Biochemist: Which surface of the target, a C40 family peptidase from Bacilli, does this 94-residue minibinder cover?

Structural biologist: Mostly loops, rich in aromatic and polar side chains, plus a short helical stretch. All the structures and binding outcomes we discuss are computed, not measured.

Biochemist: Here are the sequences.

Target: MDGGNFHYGELISEYIGGSGANISGDFKIVLAEIEKYQGWPYKWGGKSPTQGFDCSGLTSWGLKQIGIDLPSYALSQYELTEPIDPSQAQPGDLIFFKGTYQSPDHISHVGFYIDENTMYDSENAGIGYHSWKTPYWQQHFAGIHRVKR

Starting binder: QRHHTAEEFEDAVHILQPLWPQAMYLITEQGFTPAVREQARALMKRAVDLLEDFLPPEVIERFRRVANDGNITEEGVERFFQEFARELRKAAAQ

Predicted complex (target, then binder):
């Protein structure tokens, strides 16, 4: 069970190797780009390596590397992507959260789904791999969506 | 200083989630007026009050002094939260 260090690269490579017509095959390219920024602090309004990244800036930047243009705005990403059953989630799907701060928007946070326990996002703890199964994130969970070309 | 479990530190980092983006949202939507500065400072003070037992007293007092700075800049608000999150991560790794 507790057999040593978690190896994100190995896990991701194994998981996304079987993808069909979705973006999961291209997600290796996205992840290779955004892992360059692992450990960077969250930056409100950031959407480029020069600026730094907020939650939707990171997802927008990552998807741009494979030719997908989504706005750097979490609610727009939610509205422009297709909701899926979480049990069918795959690496590269977007994971959304609600009510993490007070605003008129239904959606307040977004990251990349990695696996049933892990997302890759820019959040208060910085850019990196984080559990979305904590009580806090579960309380705010708003769904998993698939990016379509 | 109190000893905390890894789970307690994970919960502590989440305390910043409704505070930091809230401050930046207010600044973005309304501009950094004196009234918005005071609201941002209130969120900063709330972070200090809620998390004072998670960091060494001398570190907390540095953050408290910044939160009490009536002339804090817009850039200073975000730097406060970035540095606070960094200190929490550092403490959790100890």
């Amino acid at each position: 069970m507790d057999g040593g260090n978690f190896h994100y690269g190995e896990l991701i490579s194994e998981y996304i190797g079987g993808s069909g017509a979705n973006i999961s095959g291209d997600f290796k390219i996205v992840l290779a780009e955004i892992e360059k920024y692992q450990g960077w602090p969250y930056k409100w309004g950031g959407k480029s390596p020069t600026q730094g990244f907020d939650c939707s800036g990171l997802t927008s930047w990552g998807l741009k590397q494979i030719g997908i243009d989504l706005p750097s705005y979490a609610l727009s990403q939610y509205e422009l992507t297709e909701p899926i059953d979480p049990s069918q989630a795959q690496p590269g799907d977007l994971i959304f959260f609600k009510g993490t701060y007070q605003s008129p928007d239904h959606i307040s946070h977004v990251g990349f789904y990695i696996d049933e326990n892990t997302m890759y996002d820019s959040e208060n703890a910085g850019i990196g791999y984080h559990s979305w199964k904590t009580p806090y994130w579960q309380q705010h969970f708003a769904g998993i969506h698939r990016v379509k070309r | 200083q109190r000893h905390h479990t890894a789970e307690e530190f994970e919960d502590a980092v989440h305390i910043l989630q409704p505070l930091w983006p809230q401050a930046m949202y207010l600044i973005t939507e309304q501009g950094f007026t004196p009234a918005v500065r005071e609201q941002a400072r209130a969120l900063m003070k709330r972070a200090v009050d809620l998390l004072e037992d998670f960091l060494p007293p001398e570190v907390i007092e540095r953050f408290r002094r910044v939160a009490n700075d009536g002339n804090i800049t817009e850039e200073g608000v975000e730097r406060f939260f970035q540095e606070f999150a960094r200190e929490l991560r550092k403490a959790a790794a100890q």

How do they meet?

Structural biologist: The binder's helix 1 runs past the target's Trp44, Tyr101, Asn124 and Tyr136, while helix 4 meets target residues 41 to 44 and Ala125. Each mutant carries replacements in the binder and is compared with the parent, the best design so far.

Biochemist: Would you keep Gln17Tyr+Gln22Leu or drop it?

Structural biologist: Drop it; predicted binding suffers badly, and no reliable complex emerges. In the parent, Gln17 hydrogen-bonds to the target's Asn124, and Gln22 to the backbone of its Gln102. Tyrosine is much bulkier and leucine cannot hydrogen-bond through its side chain, so either could be responsible.

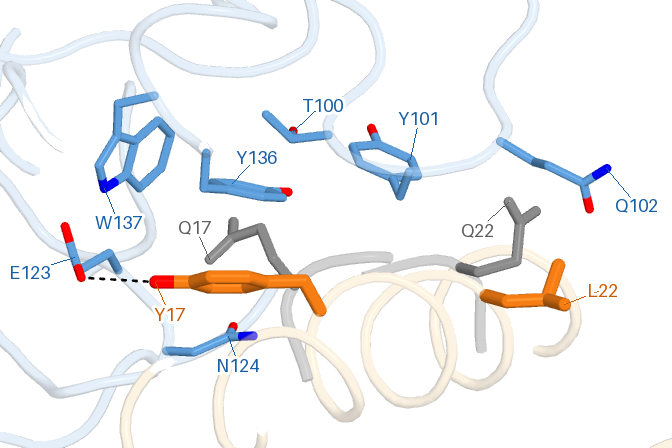
Gln17Tyr+Gln22Leu near target Tyr101, Gln102, Asn124 and Tyr136, with old side chains gray, new ones orange and target residues blue. Each close-up shows one of several predicted models, with close polar atoms joined by dashes; the text follows the consensus of the predictions, so the two can differ.

Biochemist: Would Gln22Trp+Gln82Phe be expected to raise or lower binding?

Structural biologist: Lower it sharply, most likely; the binder finds no convincing placement. Like Gln22, the parent's Gln82 hydrogen-bonds to target backbone, in its case at Tyr42. Large rings may be poor substitutes for those amides, though their effects can't be separated.

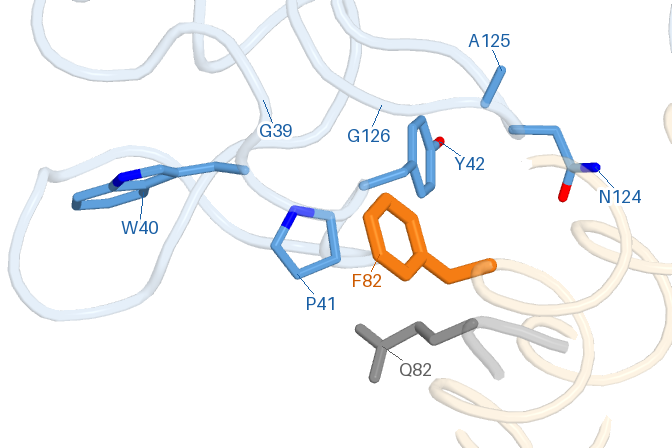
Gln82Phe with target Pro41, Tyr42 and Asn124.

Biochemist: Tell me if Glu10Ala+Glu78Val compromises predicted binding.

Structural biologist: Yes, severely, in the prediction, which leaves the arrangement uncertain. Glu10 rests against the target's Thr134, while Glu78 makes a salt bridge with its Lys43 and a hydrogen bond to its Trp44 backbone. Valine can do neither, so I suspect position 78, without proof.

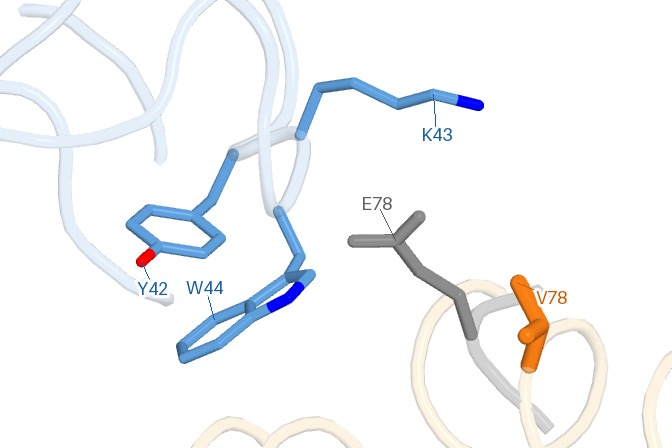
Glu78Val with target Tyr42, Lys43 and Trp44.

Biochemist: Does Glu78Arg+Gln82Arg improve or worsen modelled binding?

Structural biologist: It is predicted to worsen it greatly, again without a trustworthy complex. The acid that pairs with the target's Lys43 is gone, and new positive charges nearby could repel that lysine.

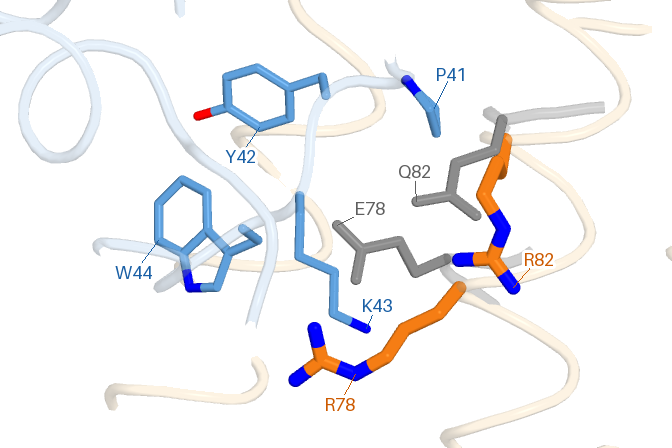
Glu78Arg+Gln82Arg laid onto the parent's pose, beside target Pro41, Tyr42, Lys43 and Trp44.

Biochemist: Should we keep Leu16Met or drop it?

Structural biologist: Drop it; modelled binding falls steeply. Leu16 lies against the target's Asn124 and hydrogen-bonds to it through the binder's backbone, whereas methionine only grazes it. Both are hydrophobic, so leucine's branched shape may be what matters.

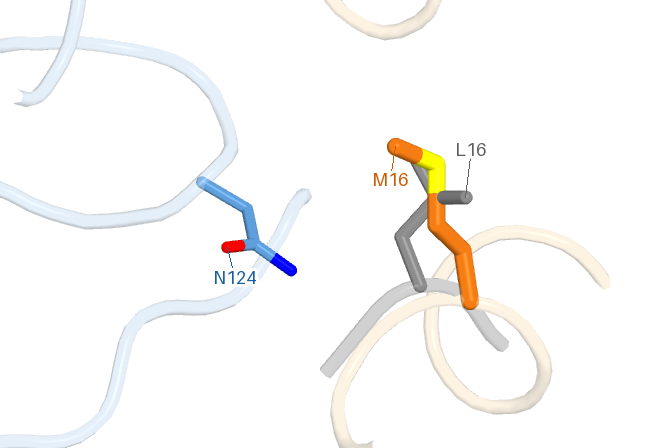
Leu16Met near target Asn124, with the old binder laid onto the new pose.

Biochemist: Relative to the parent, would Val13Phe+Leu50Glu be expected to raise or lower binding?

Structural biologist: Raise it, the prediction says, so this becomes the parent. Val13 touches only the target's Ala125; the larger phenylalanine also reaches its Asn124, although the binder's Gln17 loses contact with target Thr100. Position 50, in helix 2, has no lasting target contact either way. The ring's extra coverage is the likelier cause, but it isn't isolated.

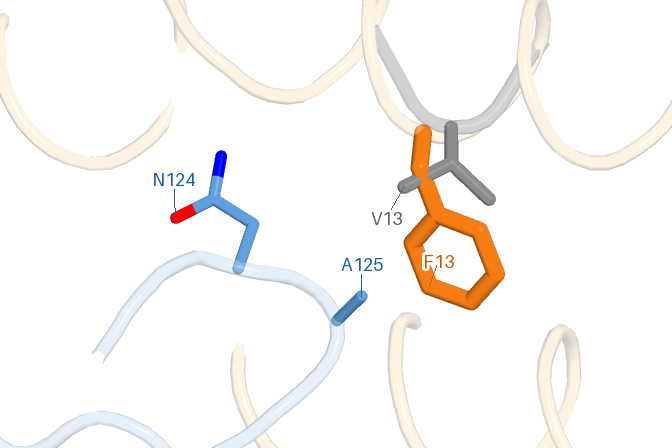
Val13Phe with target Asn124 and Ala125.

Biochemist: Is Phe13Tyr+Pro21Tyr expected to compromise binding?

Structural biologist: Yes, predicted binding is weaker. Tyr13 trades side-chain packing against the target's Asn124 for a backbone hydrogen bond. Tyr21 keeps proline's contacts with target Trp44 and Tyr101, adding Tyr42 and a bond to the Asn124 backbone. But the binder's Leu16 and Gln17 lose their hydrogen bonds to Asn124, so the new contacts may displace better ones.

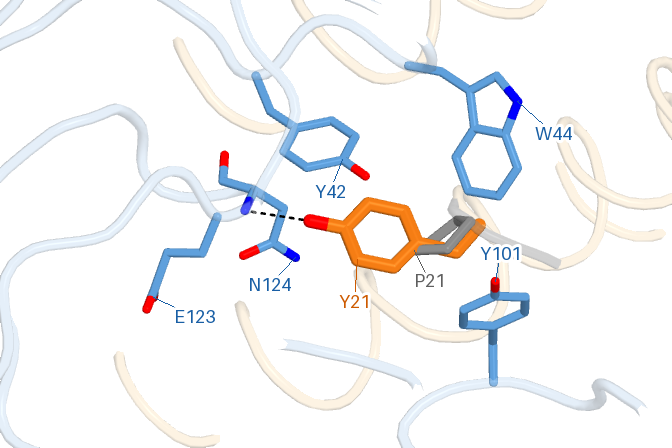
Pro21Tyr with target Tyr42, Trp44, Tyr101 and Asn124.

Biochemist: Can you tell me whether Trp20His improves or worsens predicted binding?

Structural biologist: It improves it in the model, and we carry it forward. Tryptophan lies against the target's Tyr42 and Asn124. Histidine keeps the Tyr42 contact and hydrogen-bonds to Asn124, which the binder's Ala85 now touches too. Gln17 gives up a bond to Asn124, and Glu78 its packing against target Trp44. Even so, a smaller polar ring seems to suit the asparagine better.

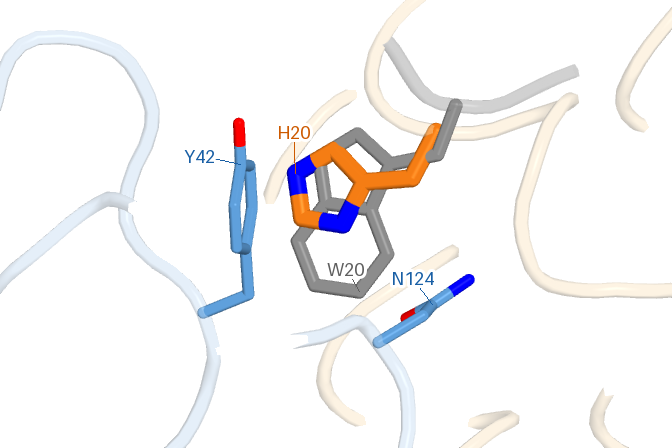
Trp20His with target Tyr42 and Asn124.

Biochemist: Would you keep Leu16Arg or drop it?

Structural biologist: Drop it; binding is expected to suffer. Arginine scarcely reaches the target's Asn124, losing leucine's packing and backbone hydrogen bond. The binder's Pro18 gains contact with target Tyr101, and Glu78 with Trp44, apparently too little compensation. Like methionine, this long, flexible chain seems to fit poorly.

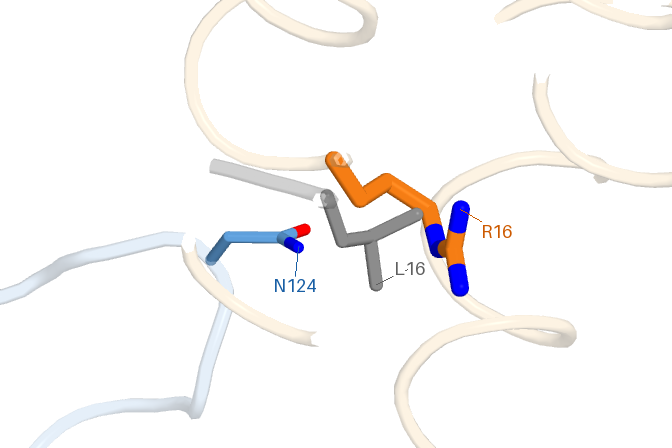
Leu16Arg near target Asn124.

Biochemist: Would Leu16Lys+Gln82Asp be expected to raise or lower binding?

Structural biologist: Lower it a great deal, most likely. Lys16 has no lasting target contact, and the shorter Asp82 loses glutamine's hold on the target's Pro41 and Tyr42 backbone. The binder's His20 also lets go of Tyr42 and Asn124, and Glu78 of the Trp44 backbone. Both interface helices loosen, and either replacement could contribute.

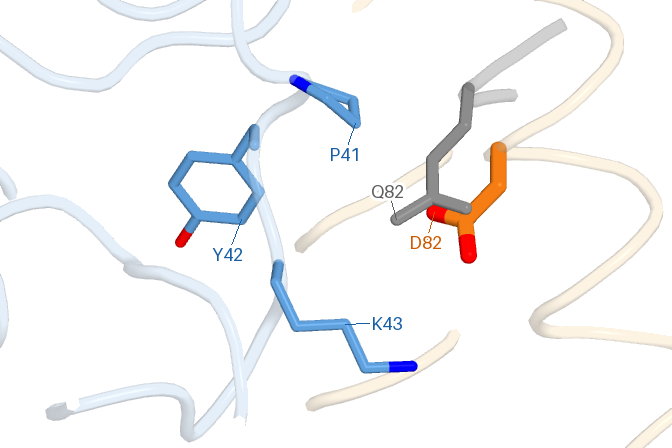
Gln82Asp with target Pro41, Tyr42 and Lys43.

Biochemist: Tell me if Ala35Glu compromises modelled binding.

Structural biologist: No, predicted binding is about the same, and the parent stays. This helix 2 position makes no sustained target contact with either side chain, which probably explains the indifference.

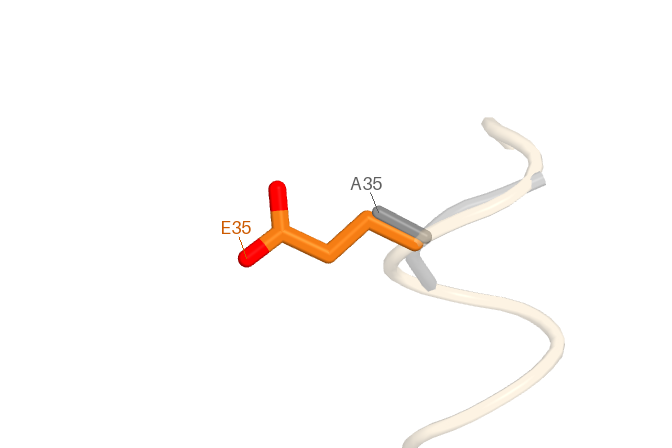
Ala35Glu, with no target residue close enough to draw.

Biochemist: Does Gln17Asn+Phe54Met improve or worsen computed binding?

Structural biologist: It improves predicted binding and becomes the parent. Gln17 bonds to the backbone of the target's Asn124 and touches its Tyr136 and Trp137. The shorter Asn17 gives up Trp137 but adds a hydrogen bond to the Asn124 side chain. The binder's Arg89 switches its bond from the Ala125 backbone to that of Asn124, while Leu16 loses its backbone bond. Position 54, in a binder loop, stays off the interface, so I favor Asn17 as the cause, though Met54 could act indirectly.

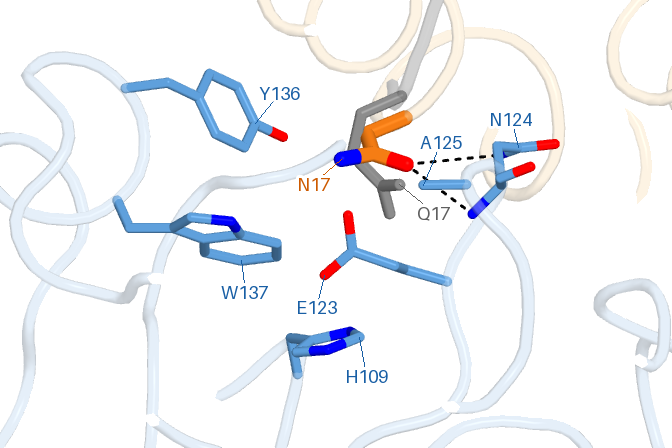
Gln17Asn with target Asn124, Ala125, Tyr136 and Trp137.

Biochemist: Is Met24Arg+Ala85Val one to keep or drop?

Structural biologist: Drop it; predicted binding collapses, with no dependable placement. In the parent, Met24 lies against the target's Trp44, and Ala85 against its Asn124. Arginine brings charge to a hydrophobic contact and valine adds bulk in what may be a tight space; either could hurt.

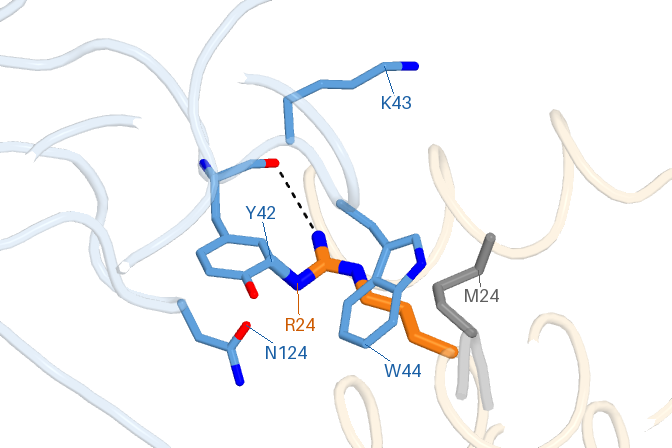
Met24Arg with target Tyr42, Lys43 and Trp44.

Biochemist: Would Asn17Gln+His20Met be expected to raise or lower binding relative to the parent?

Structural biologist: Lower it, most likely. Gln17 regains the target's Trp137, and Met20 still touches its Tyr42 and Asn124, but both positions lose their hydrogen bonds to the Asn124 side chain. The binder's Phe13 and Ala85 lose contact there too. Leu16's backbone bond returns, yet seemingly cannot replace those polar side chains.

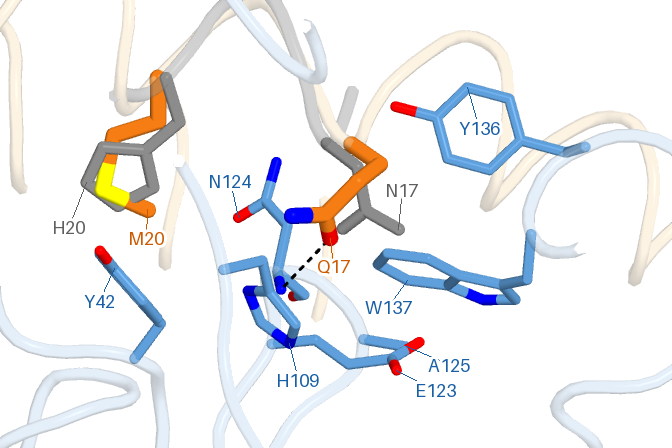
Asn17Gln+His20Met with target Tyr42, Asn124, Tyr136 and Trp137.

Biochemist: Does Phe81Leu+Ala85Leu compromise predicted binding?

Structural biologist: Yes, heavily, according to the model. Phe81 only brushes the target's Asn124, and Leu81 makes no lasting contact. Leu85 still touches Asn124, but the binder's Leu16 stops packing there and Asn17 loses its bond to that backbone, despite new contacts elsewhere. Bulk at 85 may shift the helices, or losing Phe81 may disturb the binder's own packing.

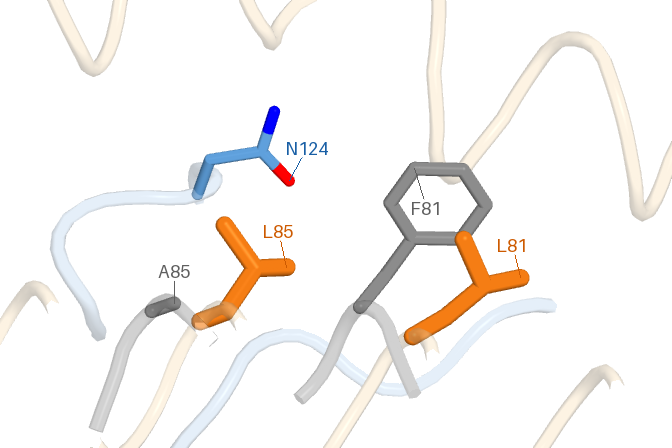
Phe81Leu+Ala85Leu near target Asn124.

Biochemist: Can you tell me whether Pro21Asp+Gln22Asn improves or worsens modelled binding?

Structural biologist: It worsens it in the prediction, and the local contacts don't explain why. Asp21 keeps proline's neighbors and adds a hydrogen bond to the target's Tyr42, while Asn22 preserves glutamine's contacts. Partly burying an acid among aromatics may be costly, and the binder's His14, Asn17 and Tyr25 lose contact with target Thr134, Tyr136 and Ser103, respectively.

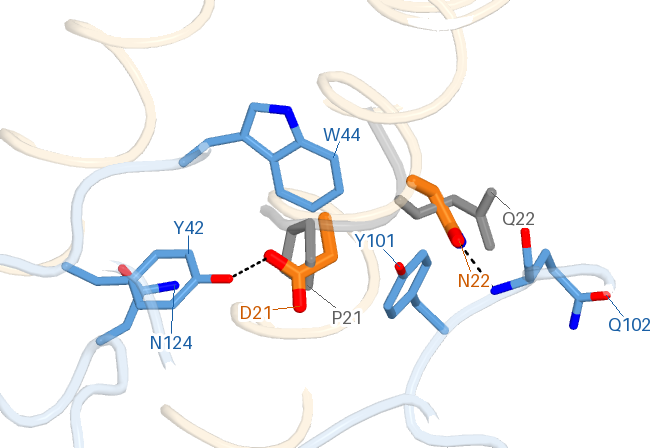
Pro21Asp+Gln22Asn with target Tyr42, Trp44, Tyr101 and Gln102.

Biochemist: Would you keep Phe13Leu+Met24Glu or drop it?

Structural biologist: Drop it; computed binding is far weaker. Leu13 retains the target's Ala125 but no longer reaches its Asn124. Glu24 still touches target Trp44 and hydrogen-bonds to Tyr42, but sits near the target's Asp54, where like charges probably repel. The binder's Asn17 also loses its bonds to Asn124, so the damage may have several sources.

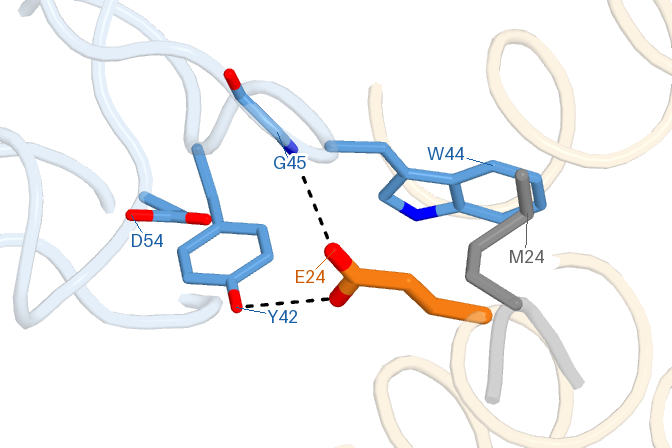
Met24Glu with target Tyr42, Trp44 and Asp54.

Biochemist: Which design is best overall?

Structural biologist: The one carrying Val13Phe+Gln17Asn+Trp20His+Leu50Glu+Phe54Met. Its predicted binding is far better than the starting design's, and its interface is modelled with confidence.

Final binder: QRHHTAEEFEDAFHILNPLHPQAMYLITEQGFTPAVREQARALMKRAVDELEDMLPPEVIERFRRVANDGNITEEGVERFFQEFARELRKAAAQ

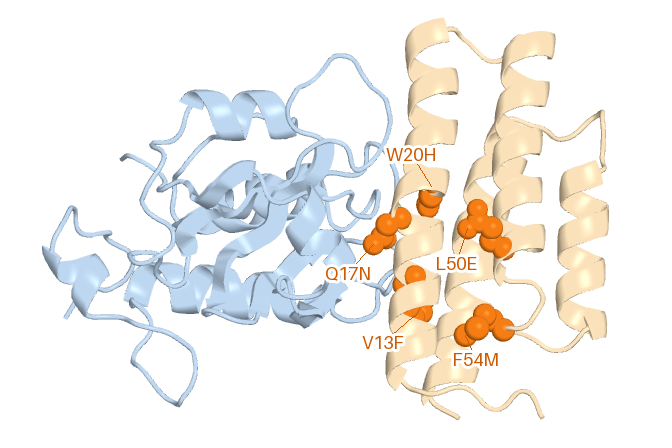
The whole final complex, with the target pale blue, the binder pale orange and side chains that differ from the start as orange spheres.

Biochemist: So what does this target want from a binder?

Structural biologist: The predictions favor a close fit around its Asn124: compact hydrogen-bonding side chains at binder positions 17 and 20, surrounded by Phe13, Leu16, a small Ala85 and Arg89. Along the target's Trp44 and Tyr101, they favor uncharged packing from the binder's Pro21, Met24 and Tyr25. Flanking these, Glu78 supplies an acid for the target's Lys43, while Gln22 and Gln82 offer amides to its backbone.

They disfavor long, flexible replacements at 16, charge at 21 or 24, bulk at 85, and giving up Glu78 or those glutamines. Only Trp20His and the preference for Leu16 rest on single interface replacements; the rest is inferred from paired replacements and modelled contacts. Above all, the predictions argue against adding a hydrogen bond at the expense of the network around the target's Asn124.